# Side-chain substitutions in a minibinder against a DUF3168 protein

The target is a DUF3168 domain-containing protein from Sphaerisporangium.

Target sequence: MAVSAAAPAAPHTAAFTTALVAEDLAVDVGVAPEGAGWQGEPGQSAFVPYIVLFPSPGSTDGDLGDPNAYLDYETQATVVGATAGQVEQVMDKVKAALVGRQLAVAGRNSYRVQLGEGGRPITRDDTVQPPEYYASALFRLRTGPA

Starting binder sequence: NRPEKRRLKRRKAEELYEKFAEAAAELMEEFEEDGDGDEEEFEERMEEALEEFLEGLREVLRAFA

Structure prediction before any mutation:
């Protein structure tokens, strides 16, 4: 009898990015997506808001017979905008696109995406000129054996 | 036409995901069939598949920017 290998995180990250791009959102993993942000001279051009995902390692969970049967996947989503209002609007779209959804994850049966810590305040980044705004939320997705 | 562009972007993103899903499924099957498969190689190949998928998504975003 074999104990299951821990499920890979990569298919979960792929499912999250796909879900966000499918809703017409600019997203990448660990880096700002190309072509997002200021579309010309900062402060004098349109700003395309964007999302950066920062996946966490996740944790496995199981019952008495298989400690690796489930994966509790987690990713931070950071939304960046030119104003606090833009961040708020995009974060609302991210939540609408993900929360409660059974994402298709390769080789897994998905539960529904849950919002973890989504109450972090919108913060102004003064290290760039003009300042930009950002907020982060955590999203969790538990998956089990197909 | 903005609604048509949204539908095309969605379709292309979903096609990329399906290609990734097929690759990931094959990797998972190969790893399980070995019985004592190389976890490091599996993780490396899975990471390569994800990076290829992300690069494809970046191309989609650039095309519809």
């Amino acid at each position: 009898m074999a104990v299951s290998a821990a499920a890979p995180a990569a298919p979960h990250t792929a499912a999250f990015t796909t879900a966000l791009v499918a809703e017409d959102l600019a997203v990448d993993v660990g880096v700002a997506p190309e072509g997002a942000g200021w579309q010309g001279e900062p402060g004098q051009s349109a700003f395309v808001p964007y999302i950066v995902l920062f996946p966490s390692p996740g944790s496995t969970d199981g019952d008495l017979g298989d400690p690796n049967a489930y994966l509790d996947y987690e990713t931070q989503a950071t939304v960046v905008g030119a104003t606090a209002g833009q961040v708020e609007q995009v974060m609302d779209k991210v939540k609408a696109a993900l929360v409660g959804r059974q994402l298709a994850v390769a080789g897994r049966n998905s539960y529904r995406v849950q919002l973890g810590e989504g109450g972090r305040p919108i913060t102004r980044d003064d290290t760039v000129q003009p300042p930009e705004y950002y907020a982060s939320a955590l999203f969790r997705l538990r998956t089990g054996p197909a | 036409n903005r609604p048509e562009k949204r539908r095309l972007k969605r379709r292309k993103a979903e096609e990329l995901y399906e290609k990734f899903a097929e690759a990931a499924a094959e990797l998972m099957e190969e790893f399980e069939e070995d019985g004592d498969g190389d976890e490091e190689e599996f993780e490396e190949r899975m990471e390569e598949a994800l990076e290829e998928f992300l690069e494809g998504l970046r191309e989609v975003l650039r095309a519809f920017a």

All structures and outcomes here are computed, so each verdict rests on a prediction and not on a measurement.

## The far end of helix 2

The first mutant carries L61F, in the binder's second helix, where leucine rests against target V21. Predicted binding is essentially unchanged, and the starting sequence remains the working design. Phenylalanine also meets V21, while small contacts come and go elsewhere. Either hydrophobic side chain seems able to cover this valine.

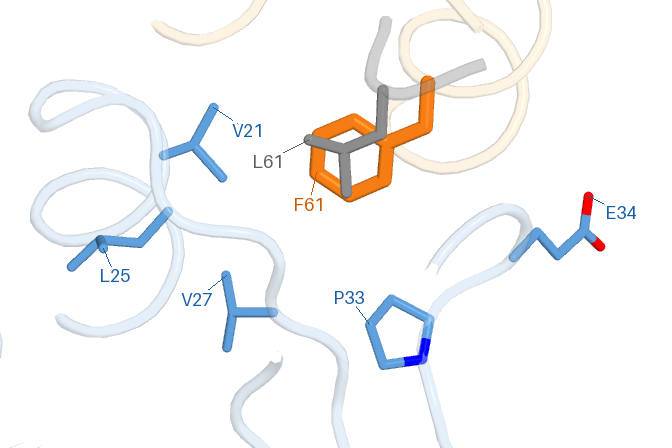
L61F near target V21, L25, V27, P33 and E34, with the old side chain gray, the new one orange and target residues blue. Each close-up shows one of several predicted models, with close polar atoms joined by dashes; the text goes by what most predictions agree on, which may be fewer bonds.

L54T replaces a helix 2 leucine that lies against V29, on a target strand. The substitution pushes predicted binding sharply downward. Threonine only grazes target D28, and binder L50 loses target T13. The short, polar side chain probably cannot fill the space that leucine occupies.

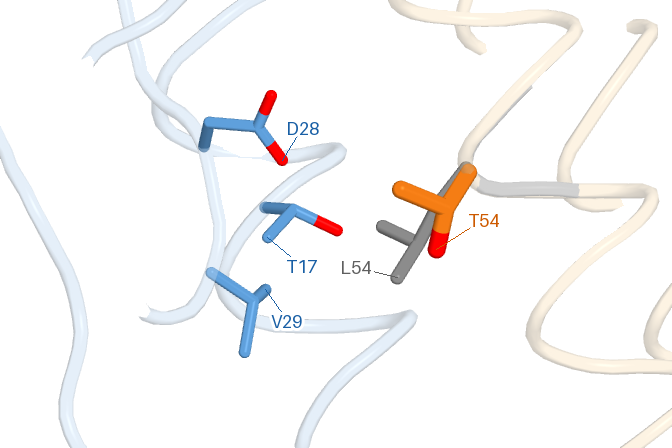
L54T with target T17, D28 and V29.

L61N puts an amide in place of the leucine beside target V21. Should it be adopted, the target is expected to be held more weakly. Asparagine hardly reaches target V21 and V27, and binder K9 also loses V21. Since phenylalanine is tolerated, hydrophobic character appears to matter more here than exact shape.

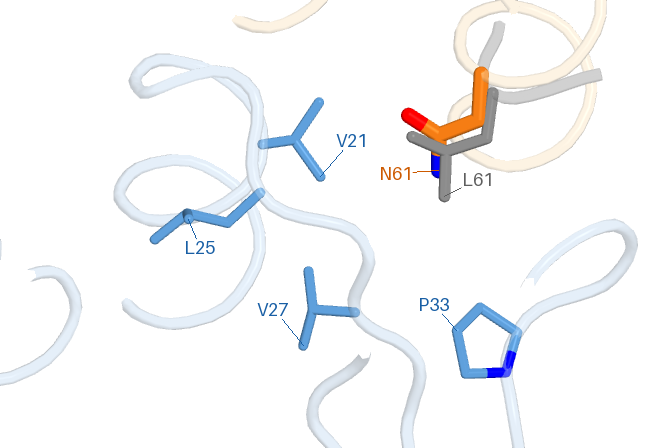
L61N with target V21, L25, V27 and P33.

L54R exchanges the leucine on target V29 for a long, charged residue. This mutant shows a large loss in predicted affinity. Arginine touches V29, hydrogen-bonds to its backbone and forms a salt bridge with target D28, but binder M46, L50 and R58 each lose a packing contact. As with threonine, the L50 contact with target T13 disappears, suggesting that leucine helps seat this whole stretch of helix.

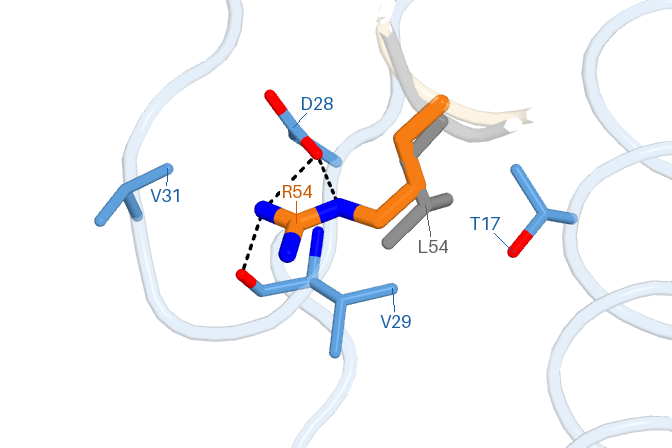
L54R with target T17, D28, V29 and V31.

## Helix 1 and the target loops

A21L enlarges a helix 1 alanine that just brushes target A106. Predicted binding is greatly weakened relative to the working design. Leucine makes fuller contact with A106, but binder Y17 loses its hydrogen bond to that residue's backbone. The extra bulk may crowd the loop.

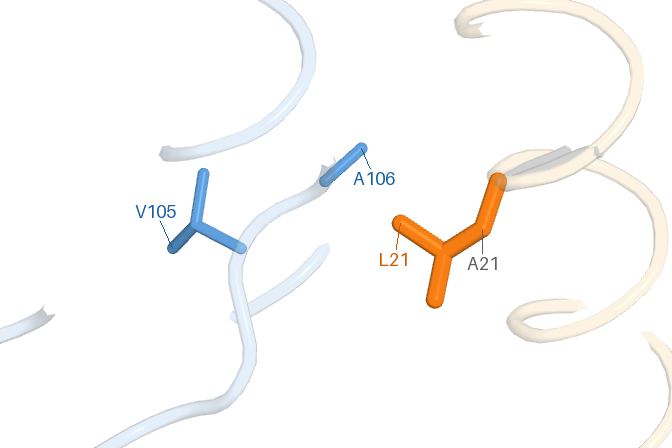
A21L with target V105 and A106.

R6W changes an arginine early in helix 1 that lies against target D24 and forms a salt bridge with it. The substitution moves computed binding downward. Tryptophan contacts target E23 and D24 and hydrogen-bonds to the backbone of target A22. However, the D24 salt bridge from this position is gone, as is the one between binder R10 and target E23. This acidic patch seems to prefer charge to aromatic surface.

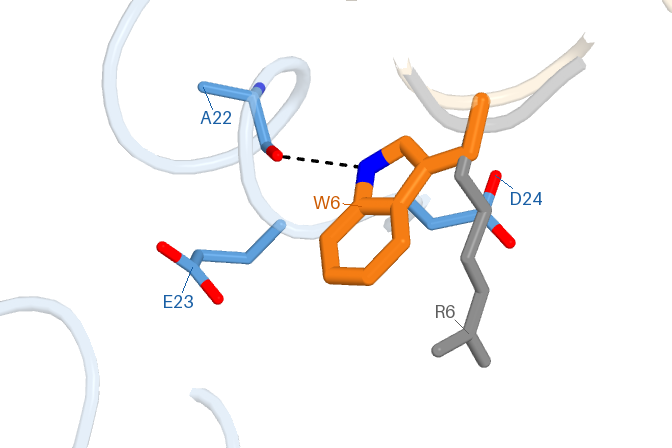
R6W with target A22, E23 and D24.

## Along the target helix and its flanks

F53Q makes a polar residue of the helix 2 phenylalanine that sits on target A14. With it, the target is predicted to be held about as tightly as before, and F53 stays. Glutamine keeps the contact and hydrogen-bonds to target T17, T18 and the A14 backbone. Other contacts shift, including the loss of binder Y17's bond to the target A104 backbone. Such losses, along with the cost of burying an amide, may cancel the gains.

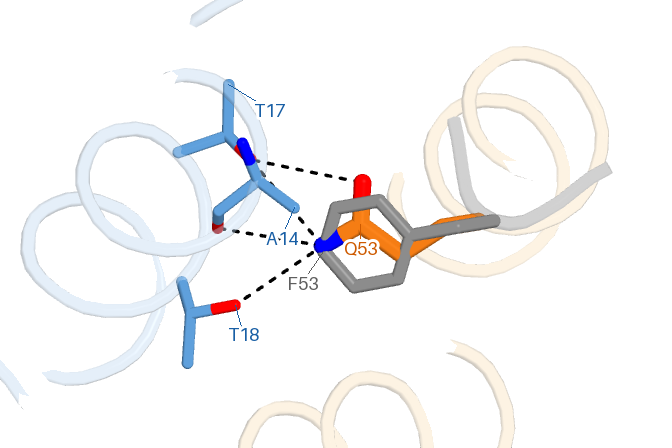
F53Q with target A14, T17 and T18.

F31L alters a helix 1 residue that only skims target A5. The mutant shows no appreciable change in predicted affinity and is not kept. Leucine touches A5 just as lightly, so this position probably contributes little.

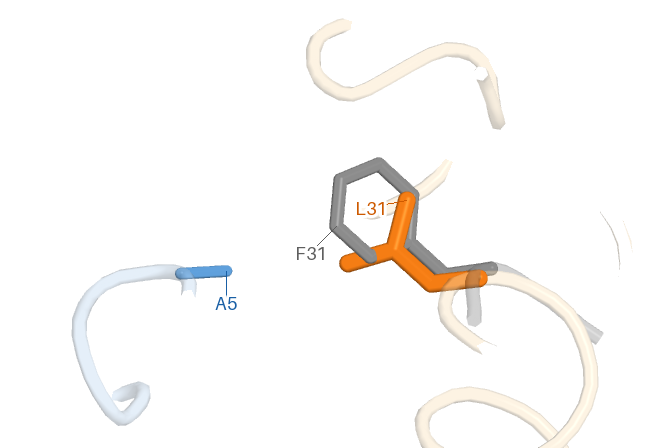
F31L with target A5.

L57P places proline in helix 2, where leucine contacts target T17 and V21. Modelled binding is much weaker than in the working design. Proline still touches both residues, but binder K9 and L61 lose V21. Proline lacks the backbone hydrogen needed for helical hydrogen bonding, so a distorted helix is a likely cause.

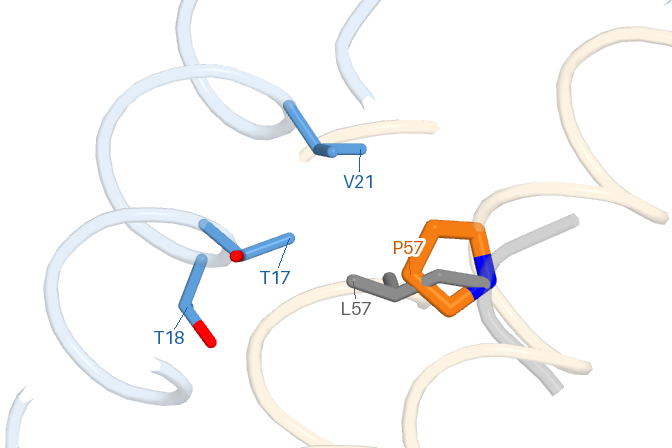
L57P with target T17, T18 and V21.

R10Y replaces a helix 1 arginine that leans on target A22 and pairs with the charge of target E23. It drives predicted binding steeply downward. Tyrosine retains the A22 contact but cannot form the salt bridge. As at binder position 6, the positive charge appears to be what matters.

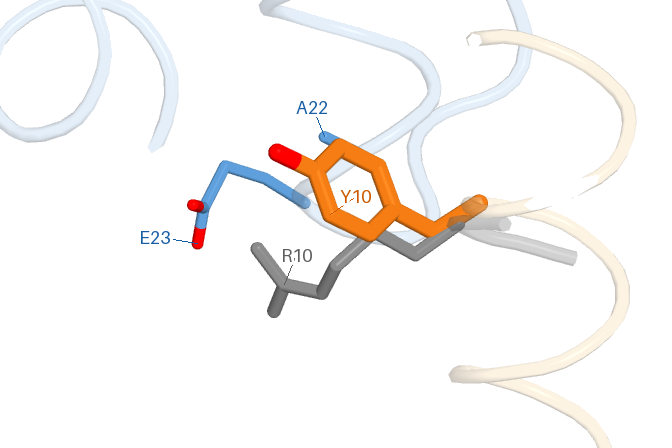
R10Y with target A22 and E23.

A13M lengthens a helix 1 alanine that faces target V21. Were it adopted, the expected hold on the target would be weaker. Methionine reaches target T18 as well as V21, but binder R6, K9 and R10 all lose packing contacts. The longer side chain may prop that end of the helix away from the target.

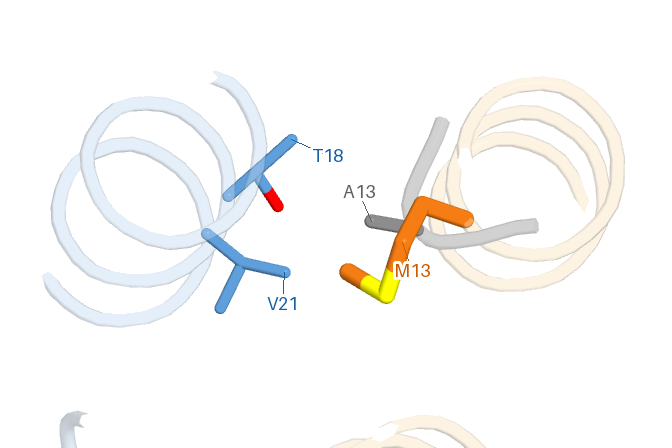
A13M with target T18 and V21.

A25E changes a helix 1 alanine that has no consistent contact with the target. The mutant shows a gain in predicted affinity and becomes the working design. Glutamate lies against target A106 and hydrogen-bonds to the backbone of target G107. It probably helps because it spans a gap to the loop without costing any existing contact.

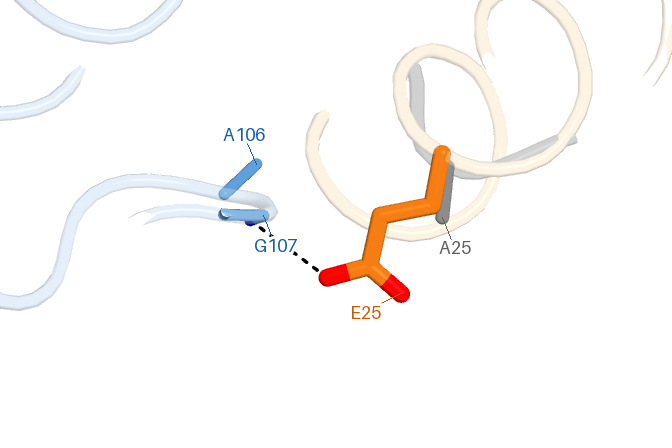
A25E with target A106 and G107.

F53I, made with E25 in place, puts a β-branched residue where the binder's ring meets target A14. Predicted binding is far weaker than in the working design. No reliable bound arrangement emerges, so contacts cannot explain the result. Glutamine's earlier tolerance suggests that the trouble is isoleucine's shape, which is bulky close to the backbone.

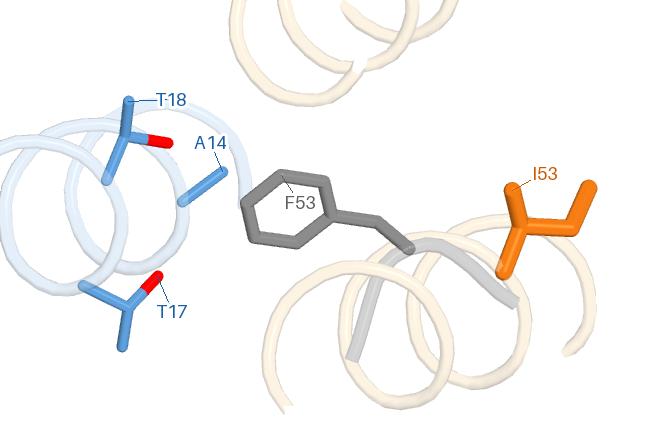
F53I laid onto the earlier design's pose, with target A14, T17 and T18.

Y17L removes a helix 1 tyrosine that touches target A14, A15, T18 and A104 and hydrogen-bonds to the backbones of target A104 and A106. Computed binding hardly moves, and Y17 stays. Leucine keeps only the contacts with A14 and T18. Packing against the target helix may therefore be this position's main contribution, and the lost Y17 bond is unlikely to explain the A21L result by itself.

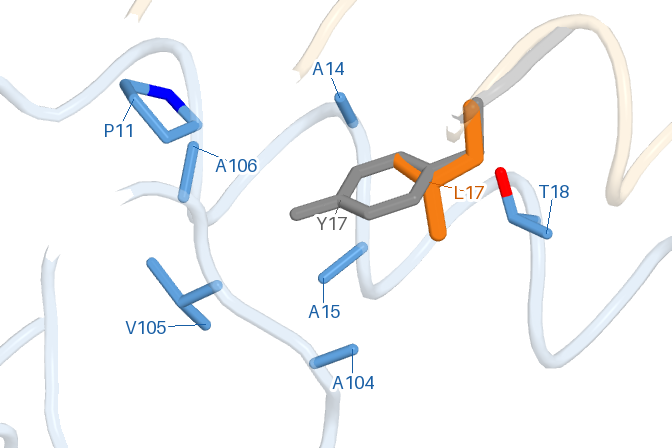
Y17L with target P11, A14, A15, T18, A104, V105 and A106.

K9R changes a helix 1 lysine that contacts target V21 and forms a salt bridge with target D24. Should it be adopted, the target is predicted to be held less tightly. Arginine keeps both interactions and adds packing against D24, but binder R6 loses its own bridge to that residue. The two arginines may compete for one carboxylate.

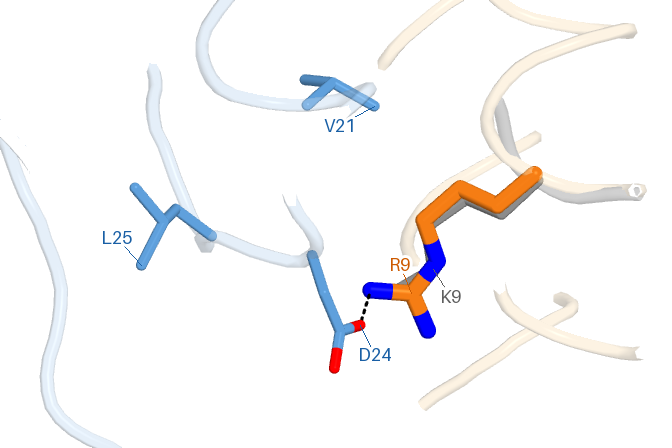
K9R with target V21, D24 and L25.

F53H exchanges the phenylalanine on target A14 for a smaller, polar ring. This mutant gains predicted affinity and becomes the working design. Histidine keeps the A14 contact and hydrogen-bonds to target T18. Binder A13, L54 and L61 pick up target A22, T17 and A26, respectively, while binder F20 loses target A10. Glutamine also bonds to T18, with no net benefit in the starting design, so the advantage plausibly comes from combining that bond with a compact, flat ring.

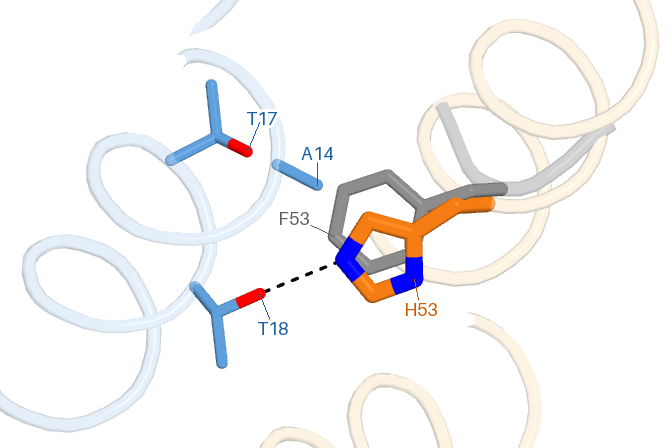
F53H with target A14, T17 and T18.

## The whole interface

The best design carries A25E and F53H, and its predicted binding is far better than that of the starting sequence.

Final binder sequence: NRPEKRRLKRRKAEELYEKFAEAAEELMEEFEEDGDGDEEEFEERMEEALEEHLEGLREVLRAFA

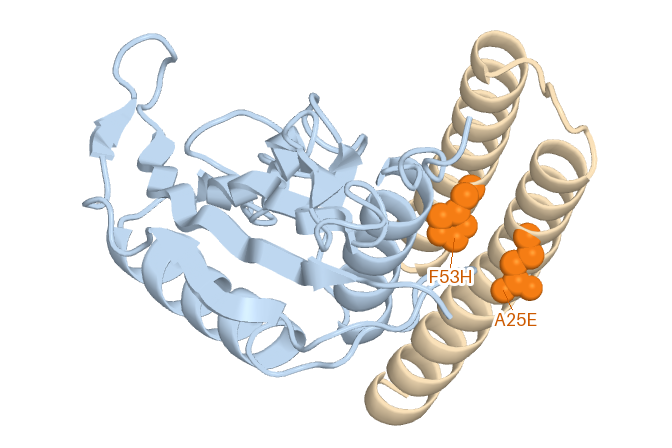
The final complex, with the target pale blue, the binder pale orange and the substituted side chains E25 and H53 as orange spheres.

The predictions favor a hydrophobic face on binder helix 2: leucine at 54 against target T17 and V29, leucine at 57 against target T17 and V21, and leucine or phenylalanine at 61. Binder F20, M28, F42, M46 and L50 extend the modelled packing, although none is tested by substitution. Binder positions 17 and 31 both tolerate leucine.

Toward target E23 and D24, the predictions favor positive charge, arranged as binder R6, K9 and R10. They also favor two polar residues that both pack and hydrogen-bond: binder E25 at the target's A106 and G107 loop, and binder H53 at target A14 and T18.

The binder changes they disfavor are added bulk at alanines 13 and 21, polar replacements at 54 and 61, isoleucine at 53, proline at 57, arginine at 9, and aromatic residues at 6 and 10. Against this target, a new contact appears most useful when the neighboring interactions survive it.